# Nanobody variants against a bacterial GIY-YIG domain-containing protein

Target, a bacterial GIY-YIG domain-containing protein: MYFIYLLRCSDNSLYCGQTKNLKRRIKEHNSNDSKSKYTRARRPVKLVYFEKYKTINKALKREFEIKKMTKGKKEELIINLQNNLNHL

Starting nanobody, numbered sequentially along the chain: QVQLVESGGGLVQAGGSLRLSCAASGFTGNYIVMAWYRQAPGKQRELVAAISDGGGANYADFVKGRFTISRGNAKNTVYLQMNSLSVEDTAVYYCATGISTPGGIITLYWGQGTQVTVSS

The predicted pose of the binder on its target:
């Protein structure tokens, strides 16, 4: 499984990434030695959204799409996912 | 176990106002979204308003500027200010939230609901 995810950064910005392991990657983003310059400077970061894909090609395509979105559009993803789980 | 408790419902005349409150307990992490839904008898539950942990709010089209969602300072409380109420707003109003765990699981929780009745 490949995950596309959004992180809420300490300055309230949103970061989009891709990984095979959400838990490990979020821990890495919050570490002092993270190679991600953007999120390292904006720790702590929190998971607020994700999507699952079976193939890396679909995950990378979606990551590209999300990265082109405005912050407002990304916020809509976060809200719409939670709202669509209402039958539980 | 997360619990959501709604308050502020009641009987109000058309044109009037109510303020709904919801308090979450049982979780000290990030409430990613807090939302208000409503369900009238014989209808499906529908979104009224939602607010993210970043402060962005979204409203259903039928709200038309009459309602305002906001979060309390502690981020575990959400409010719905409802103005210019009409009979069509009569419903049970439910608070809902989504949380995330370090494992990347997002779980949705619901309150018991509070009745809002708008009389003509």
């Amino acid at each position: 499984m490949y995950f596309i995810y959004l992180l809420r950064c300490s300055d309230n910005s949103l970061y989009c990434g891709q990984t095979k392991n959400l838990k490990r990657r979020i821990k890495e983003h919050n570490s002092n030695d993270s190679k991600s310059k953007y999120t390292r400077a904006r720790r702590p970061v929190k998971l607020v959204y994700f999507e699952k894909y079976k193939t890396i090609n679909k995950a990378l395509k979606r990551e590209f799409e999300i990265k082109k979105m405005t912050k407002g559009k990304k916020e809509e993803l976060i809200i719409n996912l939670q709202n669509n789980l209402n039958h539980l | 176990q997360v619990q959501l408790v709604e308050s502020g419902g009641g009987l109000v005349q058309a044109g009037g106002s109510l303020r709904l409150s919801c308090a979450a307990s049982g979780f000290t992490g990030n409430y990613i979204v807090m939302a208000w839904y409503r369900q009238a008898p014989g209808k499906q539950r529908e979104l009224v308003a939602a607010i993210s942990d970043g402060g962005g709010a979204n409203y259903a089209d039928f709200v038309k500027g009459r309602f305002t969602i906001s979060r309390g300072n502690a981020k575990n409380t959400v409010y719905l200010q409802m103005n210019s109420l009409s009979v069509e707003d009569t419903a049970v109003y439910y608070c809902a939230t989504g949380i995330s765990t370090p494992g990347g699981i997002i779980t949705l929780y619901w309150g018991q609901g509070t009745q809002v009745t708008v009389s003509s």

Every structure and effect here comes from comparing computed models, not from measurement.

## The loops facing the target's strands

Binder I32 rests against target V48, and binder G54 forms a backbone hydrogen bond to target N12. Are I32->V and G54->H tolerated without loss of predicted affinity?

Prediction: No, affinity is lost, and the parent sequence stays. No reliable binding pose emerges, so neither change can be singled out.

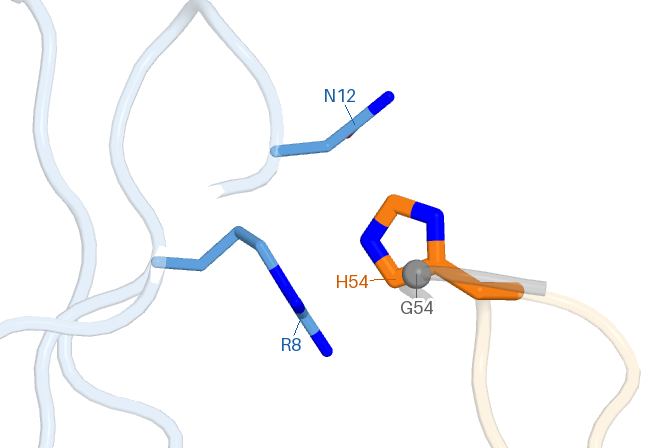
G54->H near target R8 and N12, with the old side chain gray, the new one orange and target residues blue. The close-ups each come from a single predicted structure, whose polar contacts are dashed; the discussion ignores those that don't recur across predictions.

Binder S52 hydrogen-bonds to target E75, as G54 does to target N12. Would modelled binding be better or worse after S52->Q and G54->E?

Prediction: Far worse, apparently. The nanobody finds no convincing placement, perhaps because longer side chains crowd CDR2.

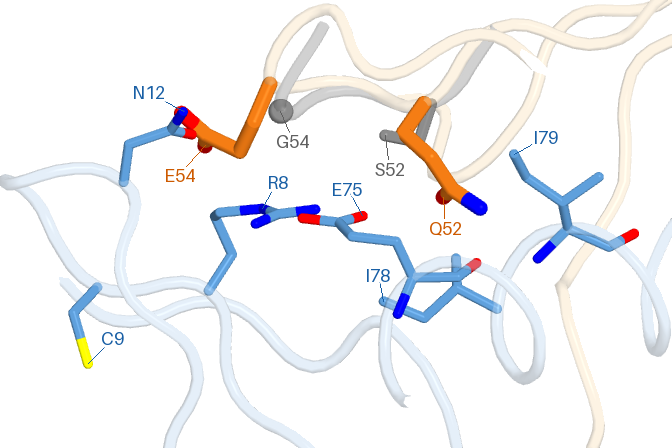
S52->Q and G54->E overlaid on the parent pose, with target R8, N12 and E75.

Binder S100 hydrogen-bonds to the backbone of target L47, while binder P102 has no consistent partner. Does the S100->G, P102->F variant lose predicted affinity?

Prediction: Yes, affinity is lost. The pose is uncertain; removing both a contacting side chain and a stiff proline may loosen CDR3.

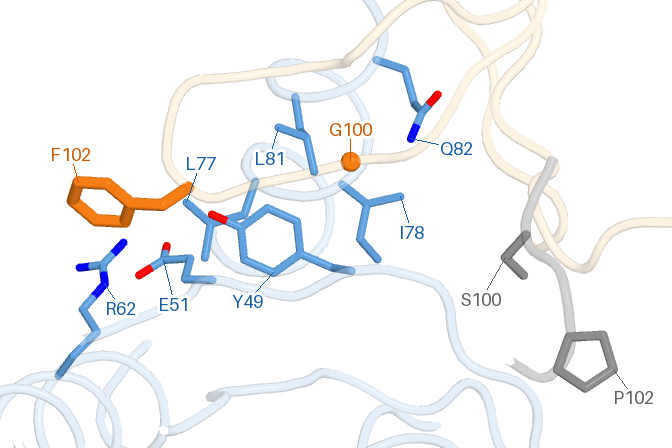
S100->G and P102->F overlaid on the parent pose, with target Y49, I78 and L81.

Binder D53 forms a salt bridge with target R8, and binder G56 grazes target I79. If the budget covers only predicted improvements, does D53->Y with G56->I qualify?

Prediction: It doesn't; binding drops sharply. No dependable pose remains, and losing the charge pair is a plausible cause.

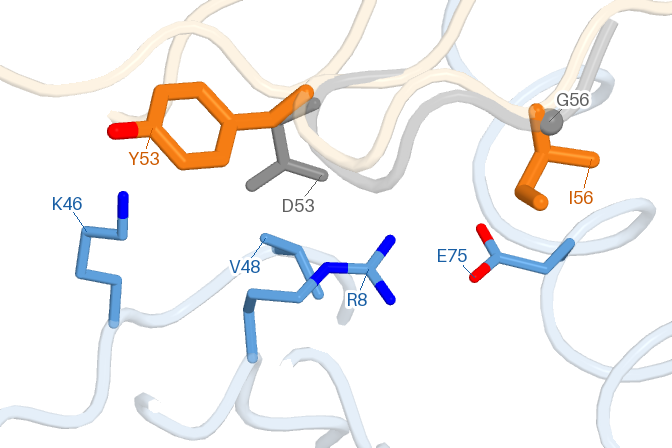
D53->Y and G56->I overlaid on the parent pose, with target R8, K46, V48 and E75.

Binder I32 and G54 meet target V48 and N12, respectively. Can modelled affinity withstand I32->S with G54->E?

Prediction: No, much of it is lost. The complex is unresolved, but serine probably gives up hydrophobic contact while glutamate may strain the glycine turn.

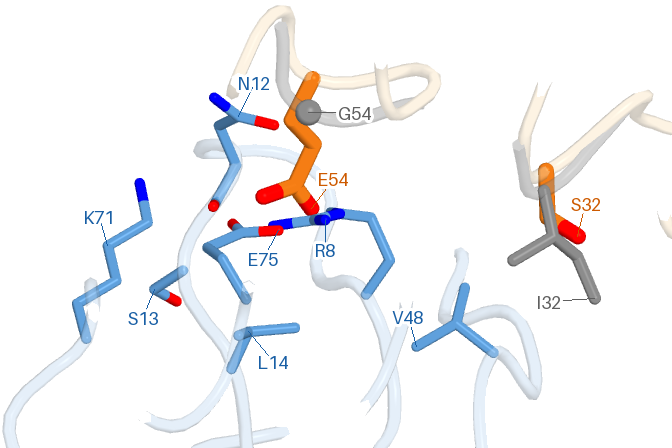
I32->S and G54->E overlaid on the parent pose, with target R8, N12 and V48.

## Around target I79 and the interface edges

Binder N58 lies against target I79, and binder G103 brushes target K23. Is binding expected to be better or worse after N58->K and G103->E?

Prediction: Better, and this variant becomes the parent sequence. K58 retains target I79 and adds a hydrogen bond to N80, while E103 settles against target K23. Binder Y37 also gains a hydrogen bond to target N86. Lysine's reach or glutamate's complementary charge could be responsible.

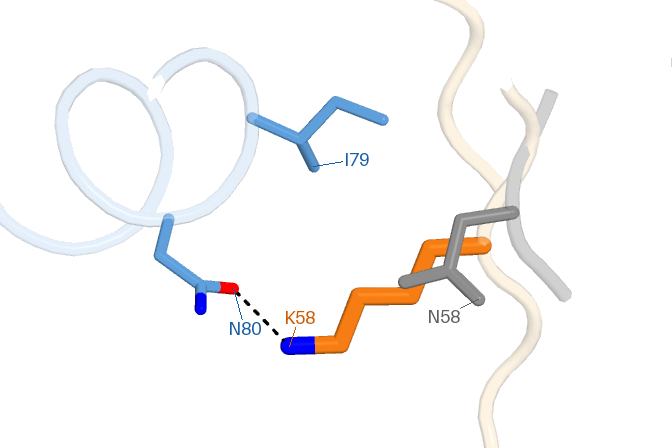
N58->K beside target I79 and N80.

Binder G29 and T97 only skim target K46 and Q82, respectively. Does the G29->Y, T97->Y variant lose computed affinity?

Prediction: Yes, a great deal. Without a trustworthy pose, crowding by the rings is only a guess.

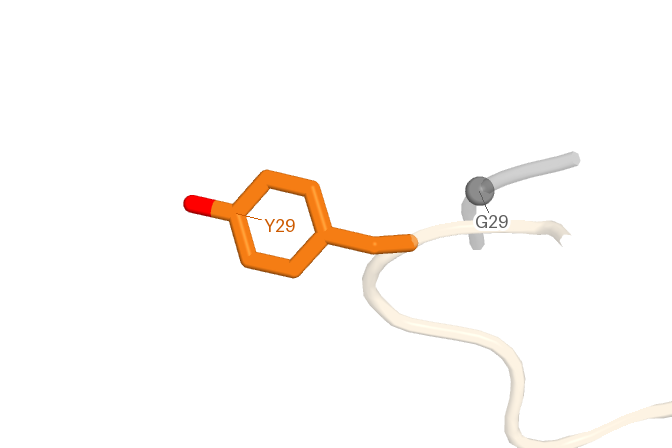
G29->Y overlaid on the parent pose, with no target residue near enough to draw.

Binder S52 contacts target E75 and I79, and binder G54 now lightly touches target R8, N12 and E75. Only predicted gains merit funding: does S52->N with G54->D qualify?

Prediction: It doesn't; binding falls steeply. No clear pose forms, again suggesting that this turn has little spare room.

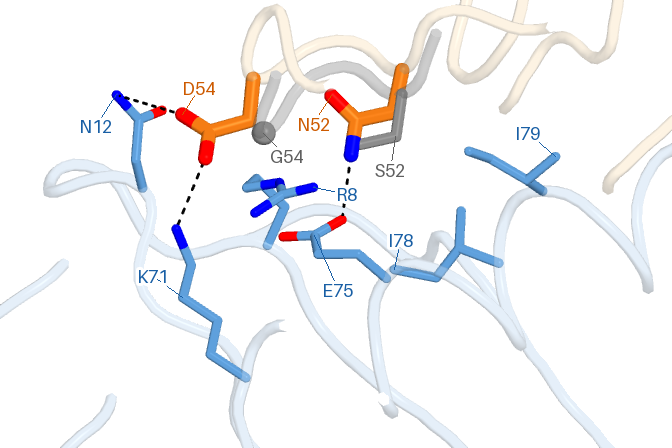
S52->N and G54->D near target R8, N12, E75 and I79.

Binder S52 hydrogen-bonds to target E75, and binder S100 to the backbone of target L47. Are S52->T and S100->T tolerated without loss of predicted affinity?

Prediction: Yes, and affinity even improves, so both join the parent sequence. T52 keeps its hydrogen bond and nestles against target E75, I78 and I79. T100 touches target L47 and F50, though its hydrogen bond is absent here. Threonine's extra methyl group probably improves packing at one or both sites.

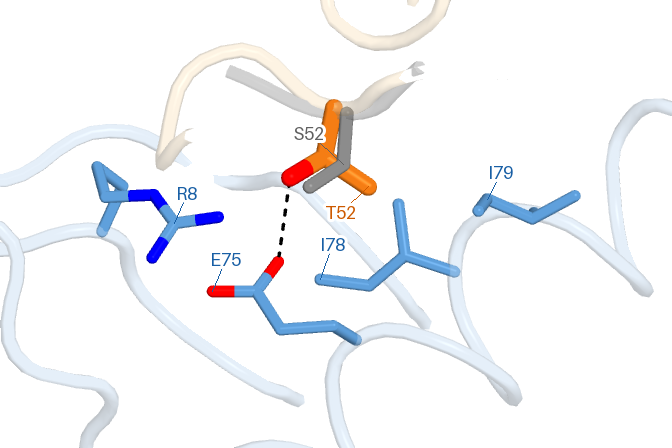
S52->T among target R8, E75, I78 and I79.

## CDR3 and its neighbouring loops

The backbone of binder G98 hydrogen-bonds to target Q82, and binder I105 grazes target F50. Would modelled binding be better or worse after G98->K and I105->L?

Prediction: Worse, apparently. K98 bonds to the backbone of target I78 and N80 and leans on L81, while L105 has no stable contact. The pose shifts, and binder Y37 loses hydrogen bonds to target N83 and N86. Making room for lysine seems to cost more than it returns.

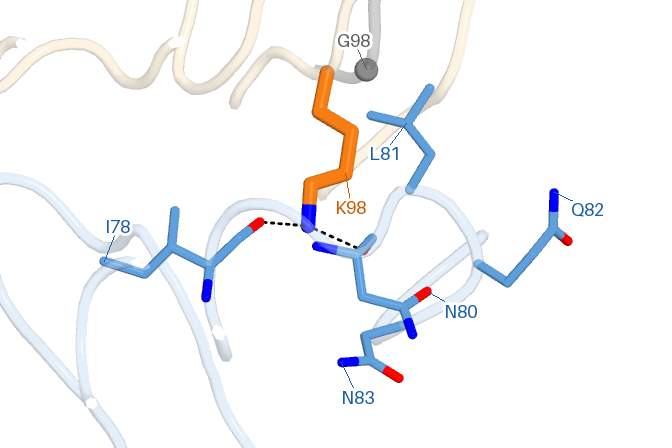
G98->K beside target I78, N80, L81 and Q82.

Binder I32 touches target V48, and binder T52 fits against target E75, I78 and I79. Does the I32->W, T52->Y variant lose predicted affinity?

Prediction: Yes, heavily. No credible pose appears, possibly because large rings overfill sites that are already snug.

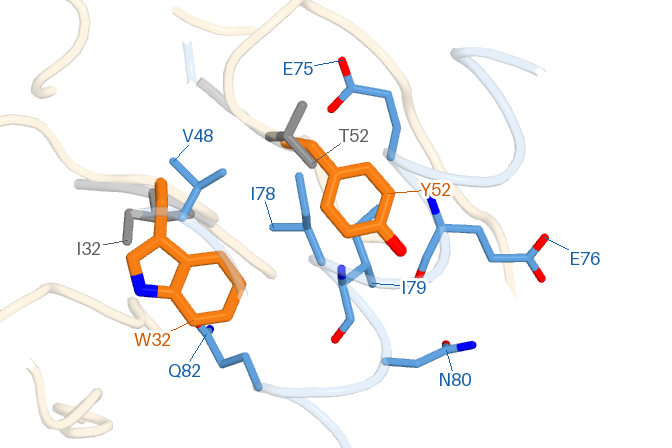
I32->W and T52->Y overlaid on the parent pose, with target V48, E75, I78 and I79.

Binder G98 bonds to target Q82, and binder E103 is now modelled in a salt bridge with target K23. On a budget reserved for predicted gains, does G98->L with E103->D qualify?

Prediction: It doesn't; binding goes down. L98 presses on target L81 and Q82 without the backbone hydrogen bond, and the shorter D103 scarcely reaches target K23. Either loss could matter.

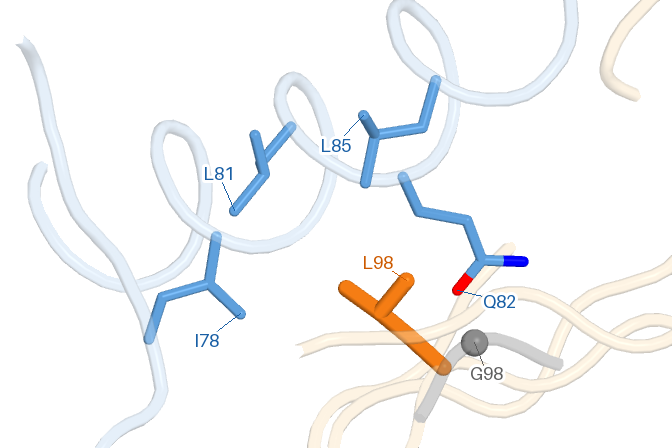
G98->L near target I78, L81, Q82 and L85.

Starting from those same links to target Q82 and K23, are binder changes G98->Q and E103->N tolerated without loss of computed affinity?

Prediction: No, affinity is lost. Q98 touches target Q82 but lacks the backbone bond, and neutral N103 cannot form a salt bridge. The pattern suggests that position 98 prefers glycine, although it never changes alone.

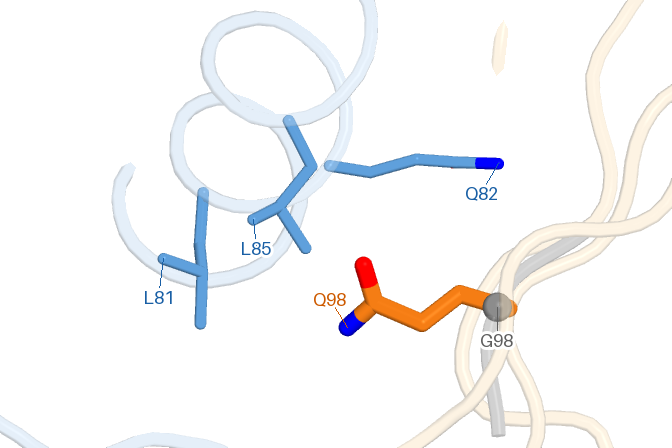
G98->Q near target L81, Q82 and L85.

Binder G54 skims target R8, N12, K71 and E75, while binder G104 brushes target L22 and F50. Is binding expected to be better or worse after G54->R and G104->A?

Prediction: Far worse. The nanobody has no settled position. Variants with either charge at 54 fare poorly, so size or backbone flexibility may matter more than charge.

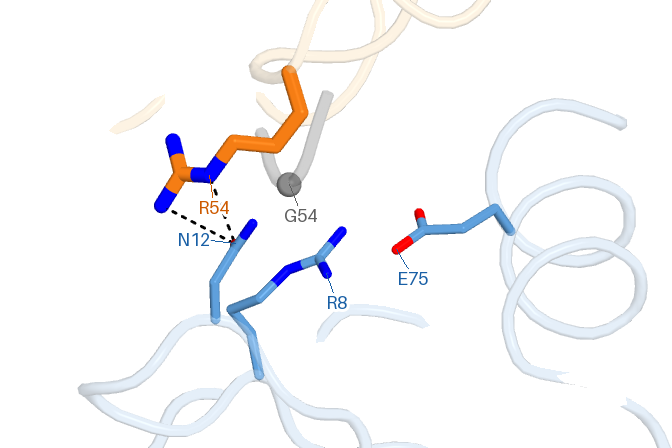
G54->R near target R8, N12 and E75.

## The loops along the target helix

Binder N30 rests on target K46, and binder G56 has only glancing contact with target E75 and I79. Does the N30->S, G56->Y variant lose predicted affinity?

Prediction: No, it gains affinity and becomes the parent sequence. Y56 covers target G72, E75, E76 and I79 and hydrogen-bonds to E76. Target K46 gains a hydrogen bond with binder S30 and a salt bridge with binder D53. The ring probably exploits space over the target's glycine, though both changes may contribute.

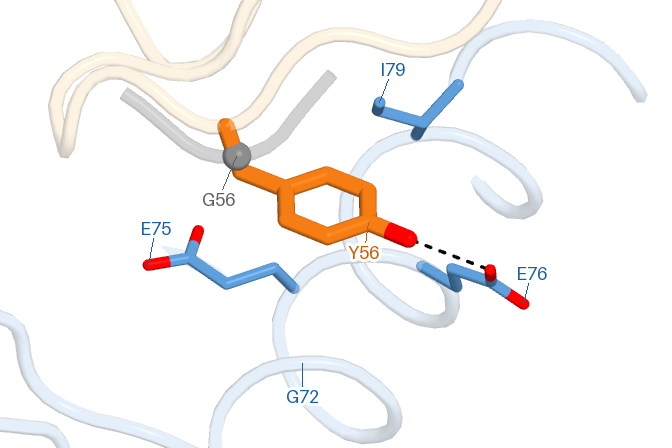
G56->Y beside target G72, E75, E76 and I79.

Binder Y56 covers that patch and bonds to target E76, while binder I105 grazes target F50. With money only for predicted improvements, does Y56->F with I105->H qualify?

Prediction: It qualifies; binding goes up, and both changes carry forward. F56 keeps the packing without the hydrogen bond, suggesting that the hydroxyl is dispensable. H105 still hardly meets target F50, and binder I32 gains contact with target I78. These contacts do not clearly explain the gain.

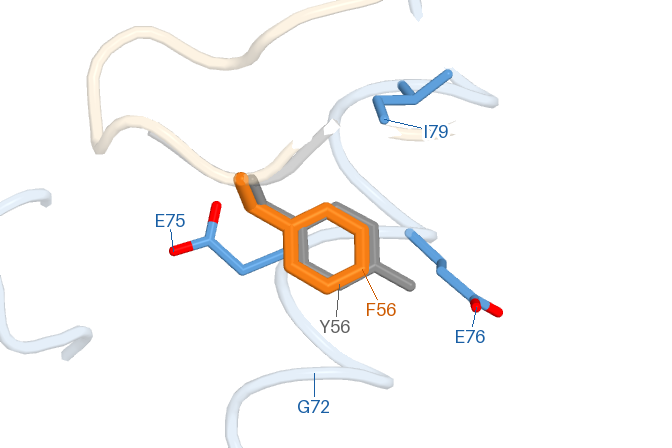
Y56->F beside target G72, E75, E76 and I79.

Binder V33 sits against target I78, I79 and Q82. Binder P102 rests on target K23, their backbones hydrogen-bonded. Are V33->I and P102->S tolerated without loss of modelled affinity?

Prediction: No, the loss is large. I33 keeps the same partners, but S102 nearly lets go of target K23, and binder I32 loses target I78. A slacker CDR3 or extra bulk at 33 may be responsible.

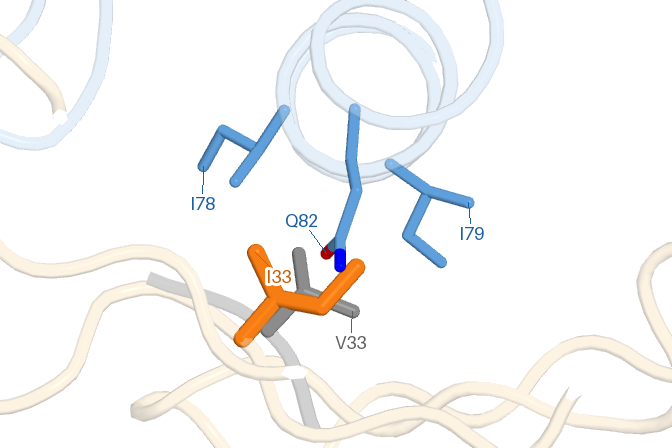
V33->I against target I78, I79 and Q82.

Binder D53 forms salt bridges with target R8 and K46, and binder F56 covers target G72, E75, E76 and I79. Would predicted binding be better or worse after D53->E and F56->H?

Prediction: Far worse. E53 pairs only with target K46, and H56 bonds to target E76 but leaves I79. Binder G54 also loses its bond to target N12. The longer acid may misalign the turn, and the more polar ring may cover the helix less well.

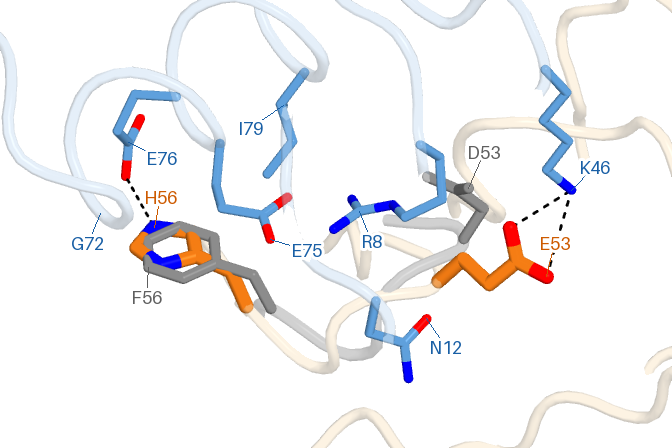
D53->E and F56->H with target R8, N12, K46, E76 and I79.

## The whole interface

The best design carries N30->S, S52->T, G56->F, N58->K, S100->T, G103->E and I105->H, and is predicted to bind far better than the start.

Its sequence: QVQLVESGGGLVQAGGSLRLSCAASGFTGSYIVMAWYRQAPGKQRELVAAITDGGFAKYADFVKGRFTISRGNAKNTVYLQMNSLSVEDTAVYYCATGITTPEGHITLYWGQGTQVTVSS

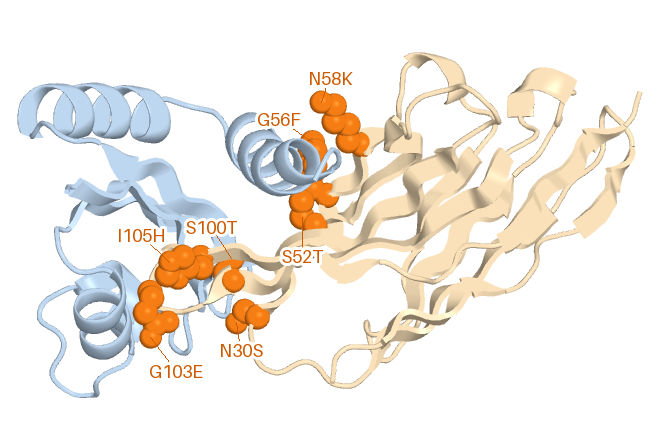
The final complex, with the target pale blue, the binder pale orange and side chains that differ from the start as orange spheres.

The predictions favor a binder that covers the target helix around I78 and I79 with closely fitting side chains: valine at 33, threonine at 52 with its bond to target E75, and phenylalanine or tyrosine at 56. Binder I32 extends this hydrophobic surface to target V48, and binder I106 and L108, which are never varied, extend it to target L85. Framework residues Y37, R45, L47 and W110 meet the target around N83 and N86.

Around that core, the models favor acids of the appropriate length: aspartate at 53 for target R8 and K46, and glutamate at 103 for target K23. Proline at 102 also holds target K23, and threonine at 100 bonds to the backbone of target L47.

They disfavor replacing binder G54 or G98, putting anything larger than threonine at 52, and disturbing I32, D53 or P102. Because every variant pairs two changes, each single-position preference remains an inference.